# Designing a nanobody against an ArsR-type protein

The target is an HTH arsR-type domain-containing protein from Devosiaceae: MSTALIDHGQLTDIAEIFRLLGDPGRLRIMLCCLEEAKPVGRIAEELSLPQPSVSRHLRLLRGSRLMARERKGKQVFYRVAEDNVRSILLNAVAHLADGPRP

The starting nanobody, numbered sequentially along its chain: EVQLVESGGGLVQAGGSLRLSCAASGFDFSSGLFTWYRQAPGKEREWVAAIDEDDDAFYADSVKGRFTISRDNSKNTVYLQMNSLKPEDTAVYYCNVDIVISPTDYREYWGQGTQVTVSS

A model of the two together, with the target as the first chain:
């Protein structure tokens, strides 16, 4: 995609996505759900966070369509919304994992 | 301005029940994430129950099965029904709301608290 086709409103939206991804708490939640959808209780347990704290982050991530809410039977699950979002996260992890630390 | 006012606290014997209310104003009530917290003297504040904008409710293990959170959008009020109360439930109970204020930010607001005392 050429950056010449991105208007000012889209540029603002892209910047907001990176601001959301720039929070370690939100990153932990998204990475926790990278391979499978999980309910809030499971995410909270795996990350050792209170459920309301996880829910706060999920509300922002849903609003920008980085994560999606799915009801399956009596449970609600959260997943990374799209393959493009997954790719952003995986590429960032891959970039850092190959470099030695000084 | 956002305001949360708790009420319904008091003295009750073990095994009894109380219903706390949190009257909210100054924001779109239906869009808030509401959490009840409690704090006993000399202890850290802990969450006990929460309800989100989709009406999904969550409970701490210590109150699960005994407490029920709900809300009434017509009255802009969140409730905490507390049954089978124990002396360990004695605390000041606080209403908390999280409001999304932009695509990237939220803000917390707190009530003043209401005392619950459970005698043995």
């Amino acid at each position: 995609m050429s950056t010449a086709l991105i208007d000012h409103g889209q540029l603002t939206d892209i910047a907001e996505i990176f601001r959301l991804l720039g929070d370690p708490g939100r990153l932990r939640i998204m990475l926790c759900c990278l391979e499978e959808a999980k309910p809030v209780g499971r995410i909270a347990e795996e990350l050792s966070l209170p459920q309301p704290s996880v829910s706060r982050h999920l509300r922002l991530l849903r609003g920008s369509r980085l994560m999606a809410r799915e009801r399956k039977g009596k449970q609600v699950f959260y997943r990374v919304a799209e393959d493009n979002v997954r790719s952003i996260l995986l590429n960032a992890v891959a970039h850092l994992a190959d470099g030695p630390r000084p | 301005e956002v305001q949360l006012v708790e009420s319904g606290g008091g003295l009750v014997q073990a095994g009894g029940s109380l219903r706390l209310s949190c009257a909210a104003s100054g924001f779109d009530f239906s869009s808030g994430l509401f959490t009840w917290y409690r704090q006993a003297p000399g202890k850290e504040r802990e969450w006990v129950a929460a309800i989100d904008e989709d009406d999904d409710a969550f409970y701490a293990d210590s109150v699960k099965g005994r407490f029920t959170i709900s809300r009434d959008n017509s009255k802009n009020t969140v409730y905490l029904q507390m049954n089978s109360l124990k002396p360990e439930d004695t605390a000041v109970y606080y209403c908390n709301v999280d409001i999304v204020i932009s695509p990237t930010d939220y803000r917390e607001y707190w009530g003043q608290g209401t005392q619950v005392t459970v005698s043995s």

All structures and binding effects here are computed predictions, not measurements.

1. Does G32→R + E53→A + D54→E make predicted binding better, worse or no different? Far worse. The variant has no reliable placement on the target, so its contacts are unknown. In the starting baseline, the binder's CDR2 residues E53 and D54 form salt bridges with target R59, R62 and R69. Disturbing these while putting a positive charge near R59 could explain the loss.

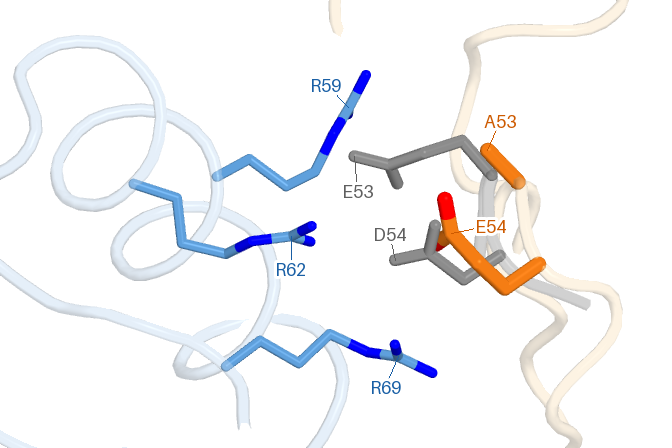
D54→E and E53→A, overlaid on the earlier pose near target R59, R62 and R69, with old side chains gray, new ones orange and target residues blue. These views use one predicted model apiece and draw its polar contacts as dashes; the text goes by what most predictions agree on, which may be fewer bonds.

2. Suppose the binder takes E53→D alone: what happens to binding? Probably little change. The shorter acid keeps the salt bridge to target R62 but no longer reaches R59, while binder F58 picks up target S55. The baseline stays.

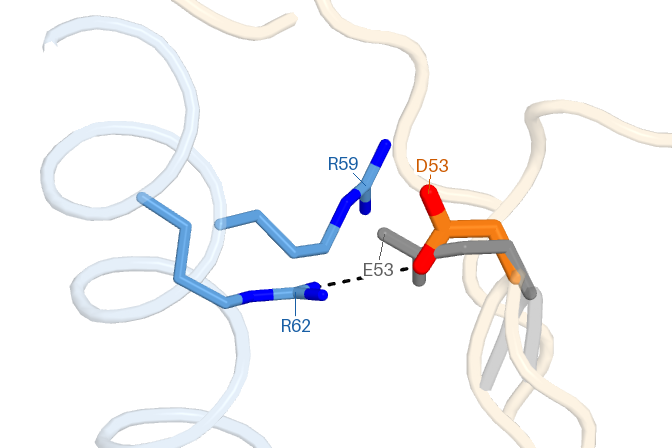
E53→D beside target R59 and R62.

3. Does F58→V + I99→V + S102→A raise, lower or preserve predicted binding? It lowers it sharply, leaving no dependable pose. Binder I99 and S102 only graze the target in the baseline, whereas F58 lies against target V40 and Q51. Losing that broad ring is a plausible cause, though the CDR3 changes may also matter.

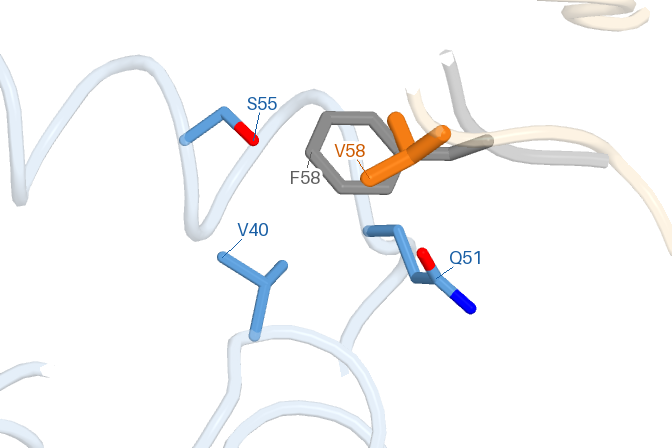
F58→V with target V40, Q51 and S55.

4. After L33→T + V100→D + T104→Y, how well does the nanobody bind? Probably far less well. Binder T33 hydrogen-bonds to target R59, D100 forms a salt bridge with it, and Y104 reaches target D13 and S64. But position 33 gives up its packing against target S55, R56 and R59, and position 100 leaves L60. The new polar bonds apparently cannot repay the lost nonpolar contact.

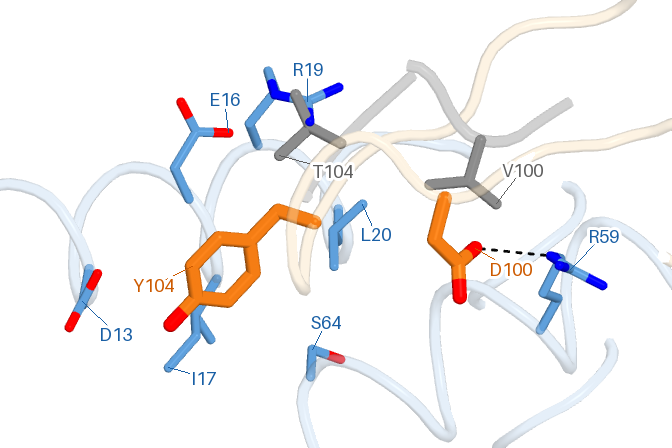
T104→Y and V100→D among target D13, E16, R19, L20, R59 and S64.

5. Is it true that D54→Y + V100→I + T104→V loosens predicted binding? No, it tightens it, and this becomes the baseline. Binder Y54 trades salt bridges for packing against target R62 and R69, with a hydrogen bond to R62. I100 still meets target R59 and L60, and V104 still meets E16, R19 and L20. More nonpolar surface against leucines and arginine stems may help, but the credit cannot be divided.

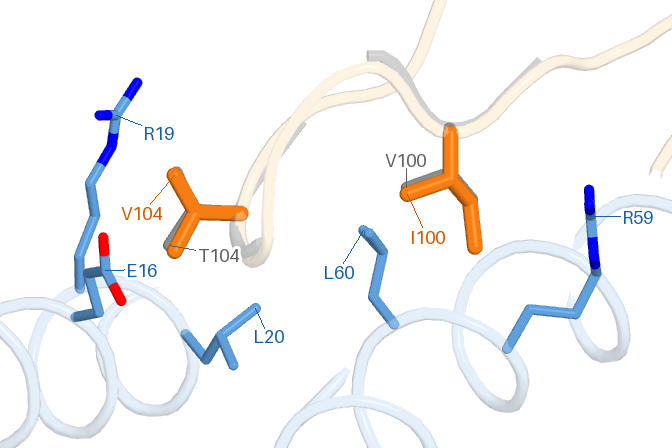
T104→V and V100→I against target E16, R19, L20, R59 and L60.

6. Does Y106→T reduce the binder's hold on the target? No, the predicted hold becomes firmer, and the substitution is carried forward. In the baseline this CDR3 tyrosine leans on target R56, while threonine contacts L60 instead. A compact, branched side chain seems to fit better beside that leucine.

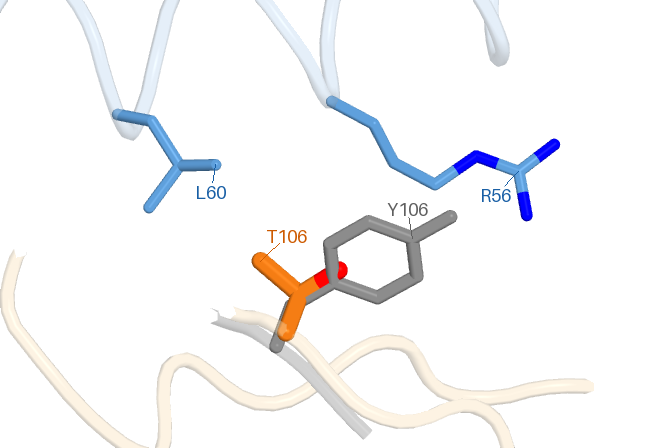
Y106→T near target R56 and L60.

7. Is G32→S + T35→V + P103→R a predicted gain, loss or tie? A tie, so the baseline stands. Binder position 32 still only brushes target R59, and position 35 still rests on P52. R103 replaces proline's contact with target E16 by salt bridges to D13 and E16, which may be too exposed to water to add much.

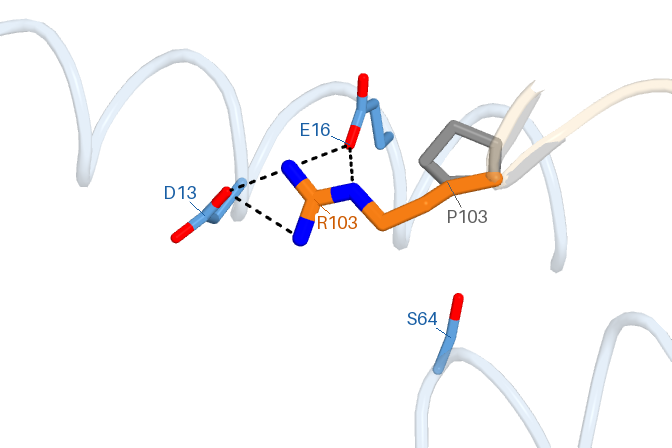
P103→R near target D13, E16 and S64.

8. What would L33→F do to binding? Probably very little, and it is not kept. In CDR1, phenylalanine retains leucine's contacts with target S55, R56 and R59 and adds P52. The site appears to have room for a larger hydrophobic group without rewarding it.

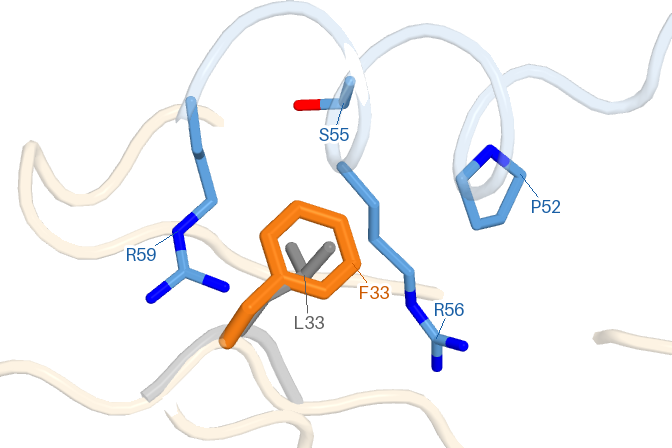
L33→F against target P52, S55, R56 and R59.

9. Which way does D98→A + I99→L + T106→A move predicted binding? Down. Binder A98 keeps the contact with target R56 and the backbone hydrogen bond to R59, but loses the salt bridge to R59. A106 hardly reaches target L60, and position 99 stays marginal. Either alanine could be leaving useful surface uncovered.

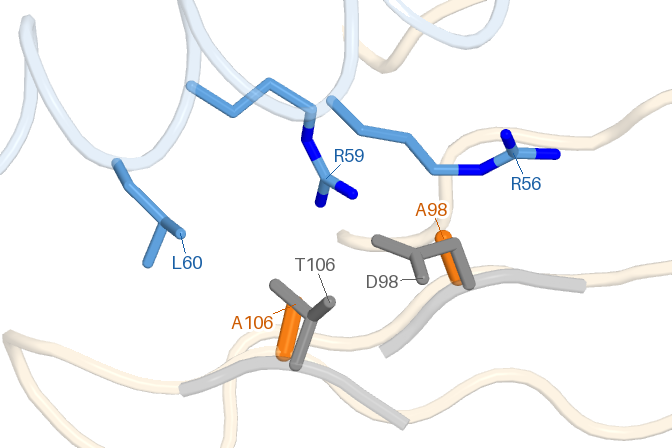
D98→A and T106→A beside target R56, R59 and L60.

10. How well does the binder do with G32→S + E53→D + D98→Y? Probably better than before, and all three join the baseline. Binder Y98 lies against target R56, where a ring could suit the flat, charged end of arginine. D53 here bridges both target R59 and R62, while S32 makes no lasting contact. Several contacts go, including the hydrogen bonds from the backbone at binder 31 and 98 to R59. The other two substitutions featured in earlier ties, which points to Y98, although it is never tested alone.

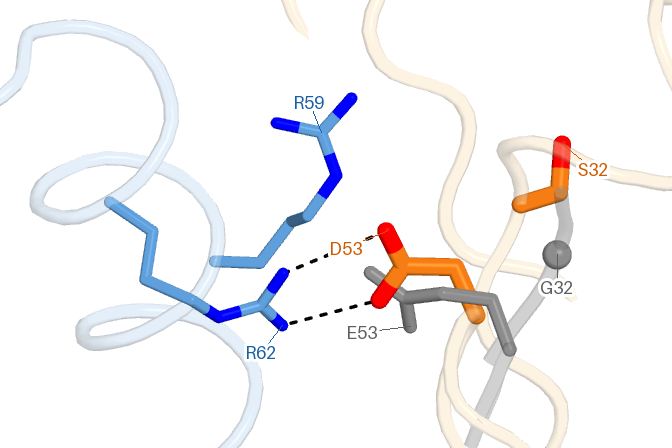
E53→D and G32→S near target R59 and R62.

11. Would it be true to say that Y54→M + F58→Q + P103→I binds less tightly? Yes, by prediction. Binder M54 still touches target R62 and R69, Q58 keeps V40 and Q51 but loses S55, and I103 adds L20. The contacts change too little to explain much, but flexible chains may cover these surfaces less well than rings.

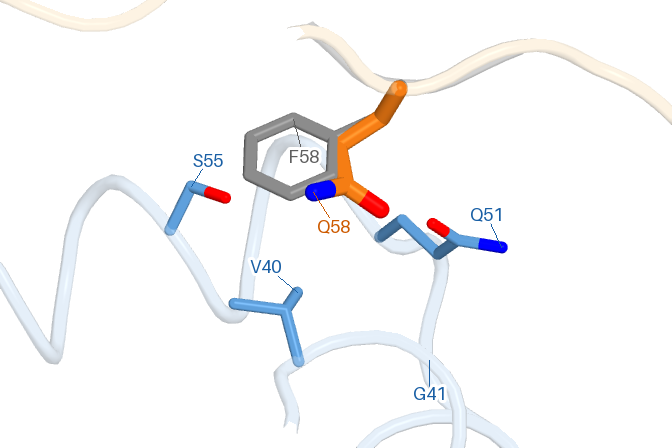
F58→Q with target V40, G41, Q51 and S55.

12. Does the hold weaken with T35→Y + F58→T + V104→E? Yes, the modelled hold is greatly reduced. Binder Y35 gains hydrogen bonds to target S55 and the backbone of P52, but binder A50 loses P52, perhaps through crowding. T58 scarcely reaches target V40 and Q51. E104 pairs with target R19 at the price of sitting near E16, a like charge.

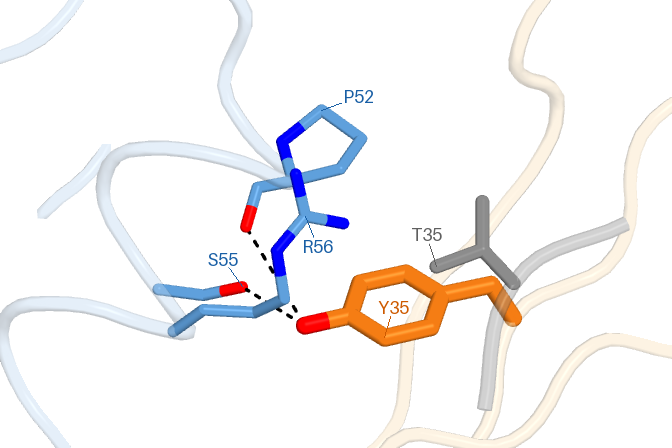
T35→Y beside target P52, S55 and R56.

13. Is L33→G + D56→N + F58→L predicted to be better, worse or level? Much worse, with no convincing pose. Glycine removes the side chain that covered target R56 and R59, asparagine removes the charge that paired with R69 and R71, and leucine replaces the ring over V40, Q51 and S55. Any of these could be responsible.

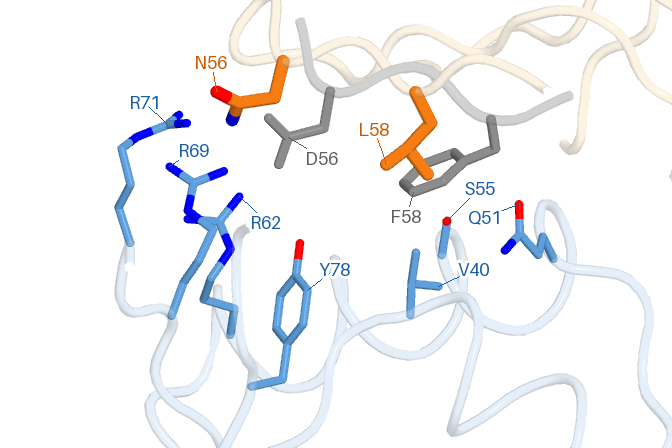
F58→L and D56→N near target V40, Q51, S55, R69 and R71.

14. If Y54→R + N96→Q + P103→M goes in, what becomes of binding? It probably weakens. Binder R54 brings a positive charge close to target R62 and R69, and Q96 loses the hydrogen bond that asparagine made to target R56. M103 extends to target I17 and S64, apparently without making up for the likely repulsion and the missing bond.

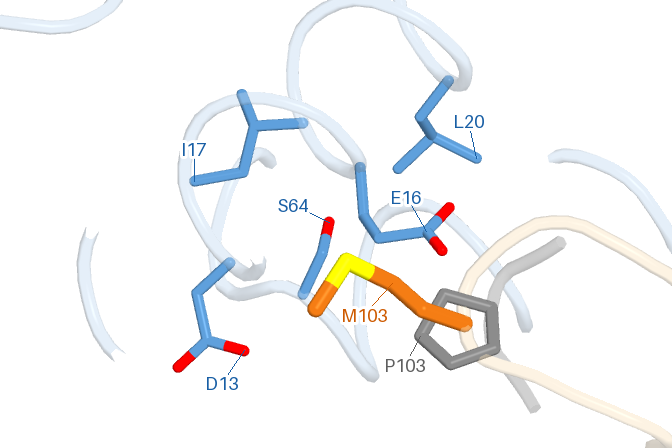
P103→M among target D13, E16, I17, L20 and S64.

15. Does Y54→F + F58→I + P103→K strengthen, weaken or preserve predicted binding? It weakens it. Binder F54 keeps tyrosine's neighbours, and K103 forms salt bridges with target D13 and E16. However, I58 shifts from target V40 and S55 toward P52, binder N96 and E108 let go of target R56, and I100 leaves L60. Those losses seem to outweigh the new charge pairs.

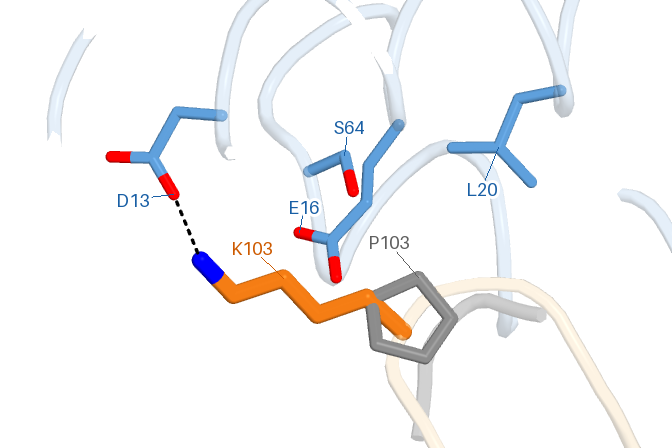
P103→K near target D13, E16, L20 and S64.

16. After V104→N, how does binding compare? It is probably about the same, so valine stays. Asparagine remains against target R19 and hydrogen-bonds to the backbone of E16, while binder P103 gains target L20. This position evidently need not be hydrophobic.

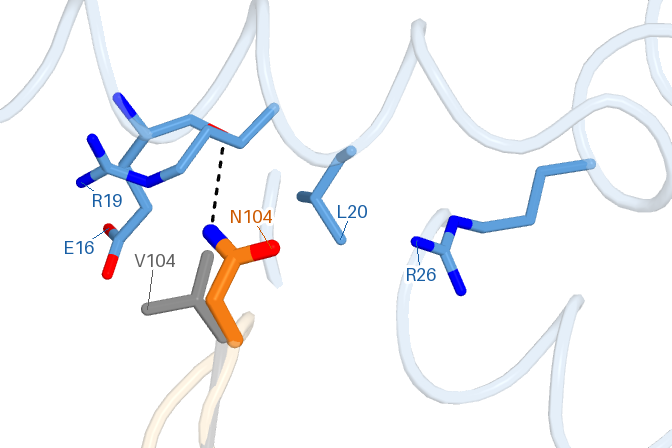
V104→N with target E16, R19, L20 and R26.

17. True or false: does L33→E bind less tightly than the baseline? True, and the predicted drop is large. Despite the nearby arginines, glutamate forms no salt bridge. It hydrogen-bonds to target S55 and abandons leucine's contacts with R56 and R59, while binder D53 loses R59 and N96 loses R56. Since phenylalanine is tolerated, this site seems to need nonpolar cover for the arginine stems.

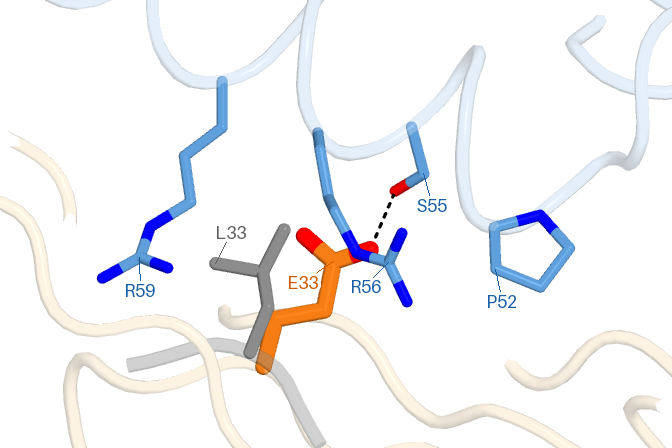
L33→E among target P52, S55, R56 and R59.

18. Does D52→E + Y98→S + I100→R cost the binder any grip? Yes, a great deal in the prediction. Binder E52, longer than the aspartate that hardly met the target, bonds to target S55 and R62, but Y54 loses R62. S98 offers target R56 much less surface than a ring does. R100 keeps target L60 and reaches G63 but leaves R59, plausibly repelled by it.

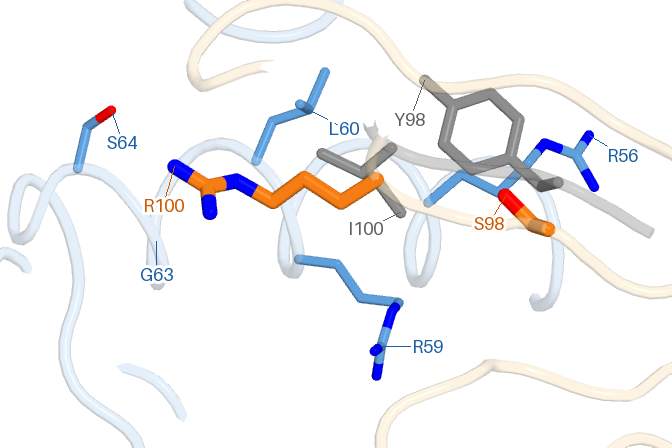
I100→R and Y98→S near target R56, R59, L60, G63 and S64.

The best design overall is the baseline from step 10, carrying G32→S + E53→D + D54→Y + D98→Y + V100→I + T104→V + Y106→T. It is predicted to bind far better than the starting nanobody, with a confidently modelled interface.

Its sequence is: EVQLVESGGGLVQAGGSLRLSCAASGFDFSSSLFTWYRQAPGKEREWVAAIDDYDDAFYADSVKGRFTISRDNSKNTVYLQMNSLKPEDTAVYYCNVYIIISPVDTREYWGQGTQVTVSS

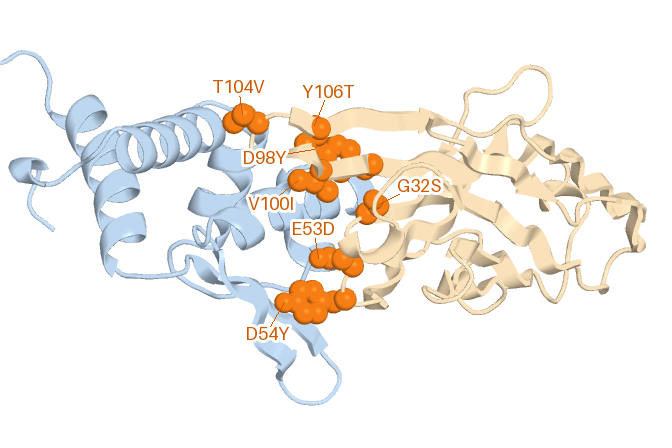
The final complex, with the target pale blue, the binder pale orange and side chains that differ from the start as orange spheres.

On this arginine-rich target, the predictions favor a mix of nonpolar cover and well-placed acids. The helix bearing target R56, R59 and L60 is central. It is best met by leucine or phenylalanine at binder 33, with Y98, I100 and a compact T106 alongside. Binder N96 and E108 supply polar partners for R56.

In CDR2, the predictions favor acids at binder 53 and 56, facing target R59 and R62 and target R69 and R71 respectively, with Y54 lying against R62 and R69. Binder F58 covers target V40, Q51 and S55, while T35, W47 and A50 surround target P52. Every variant replacing F58 fares worse, though each carries other substitutions too. Near target E16 and R19, binder 104 accepts a small neutral residue, and a positive charge at 103 shows no benefit.

The clearest thing to avoid is an acid at binder 33. Combined substitutions also argue against positive charges at 54 or 100, bulk at 35, and giving up close packing merely to add a salt bridge.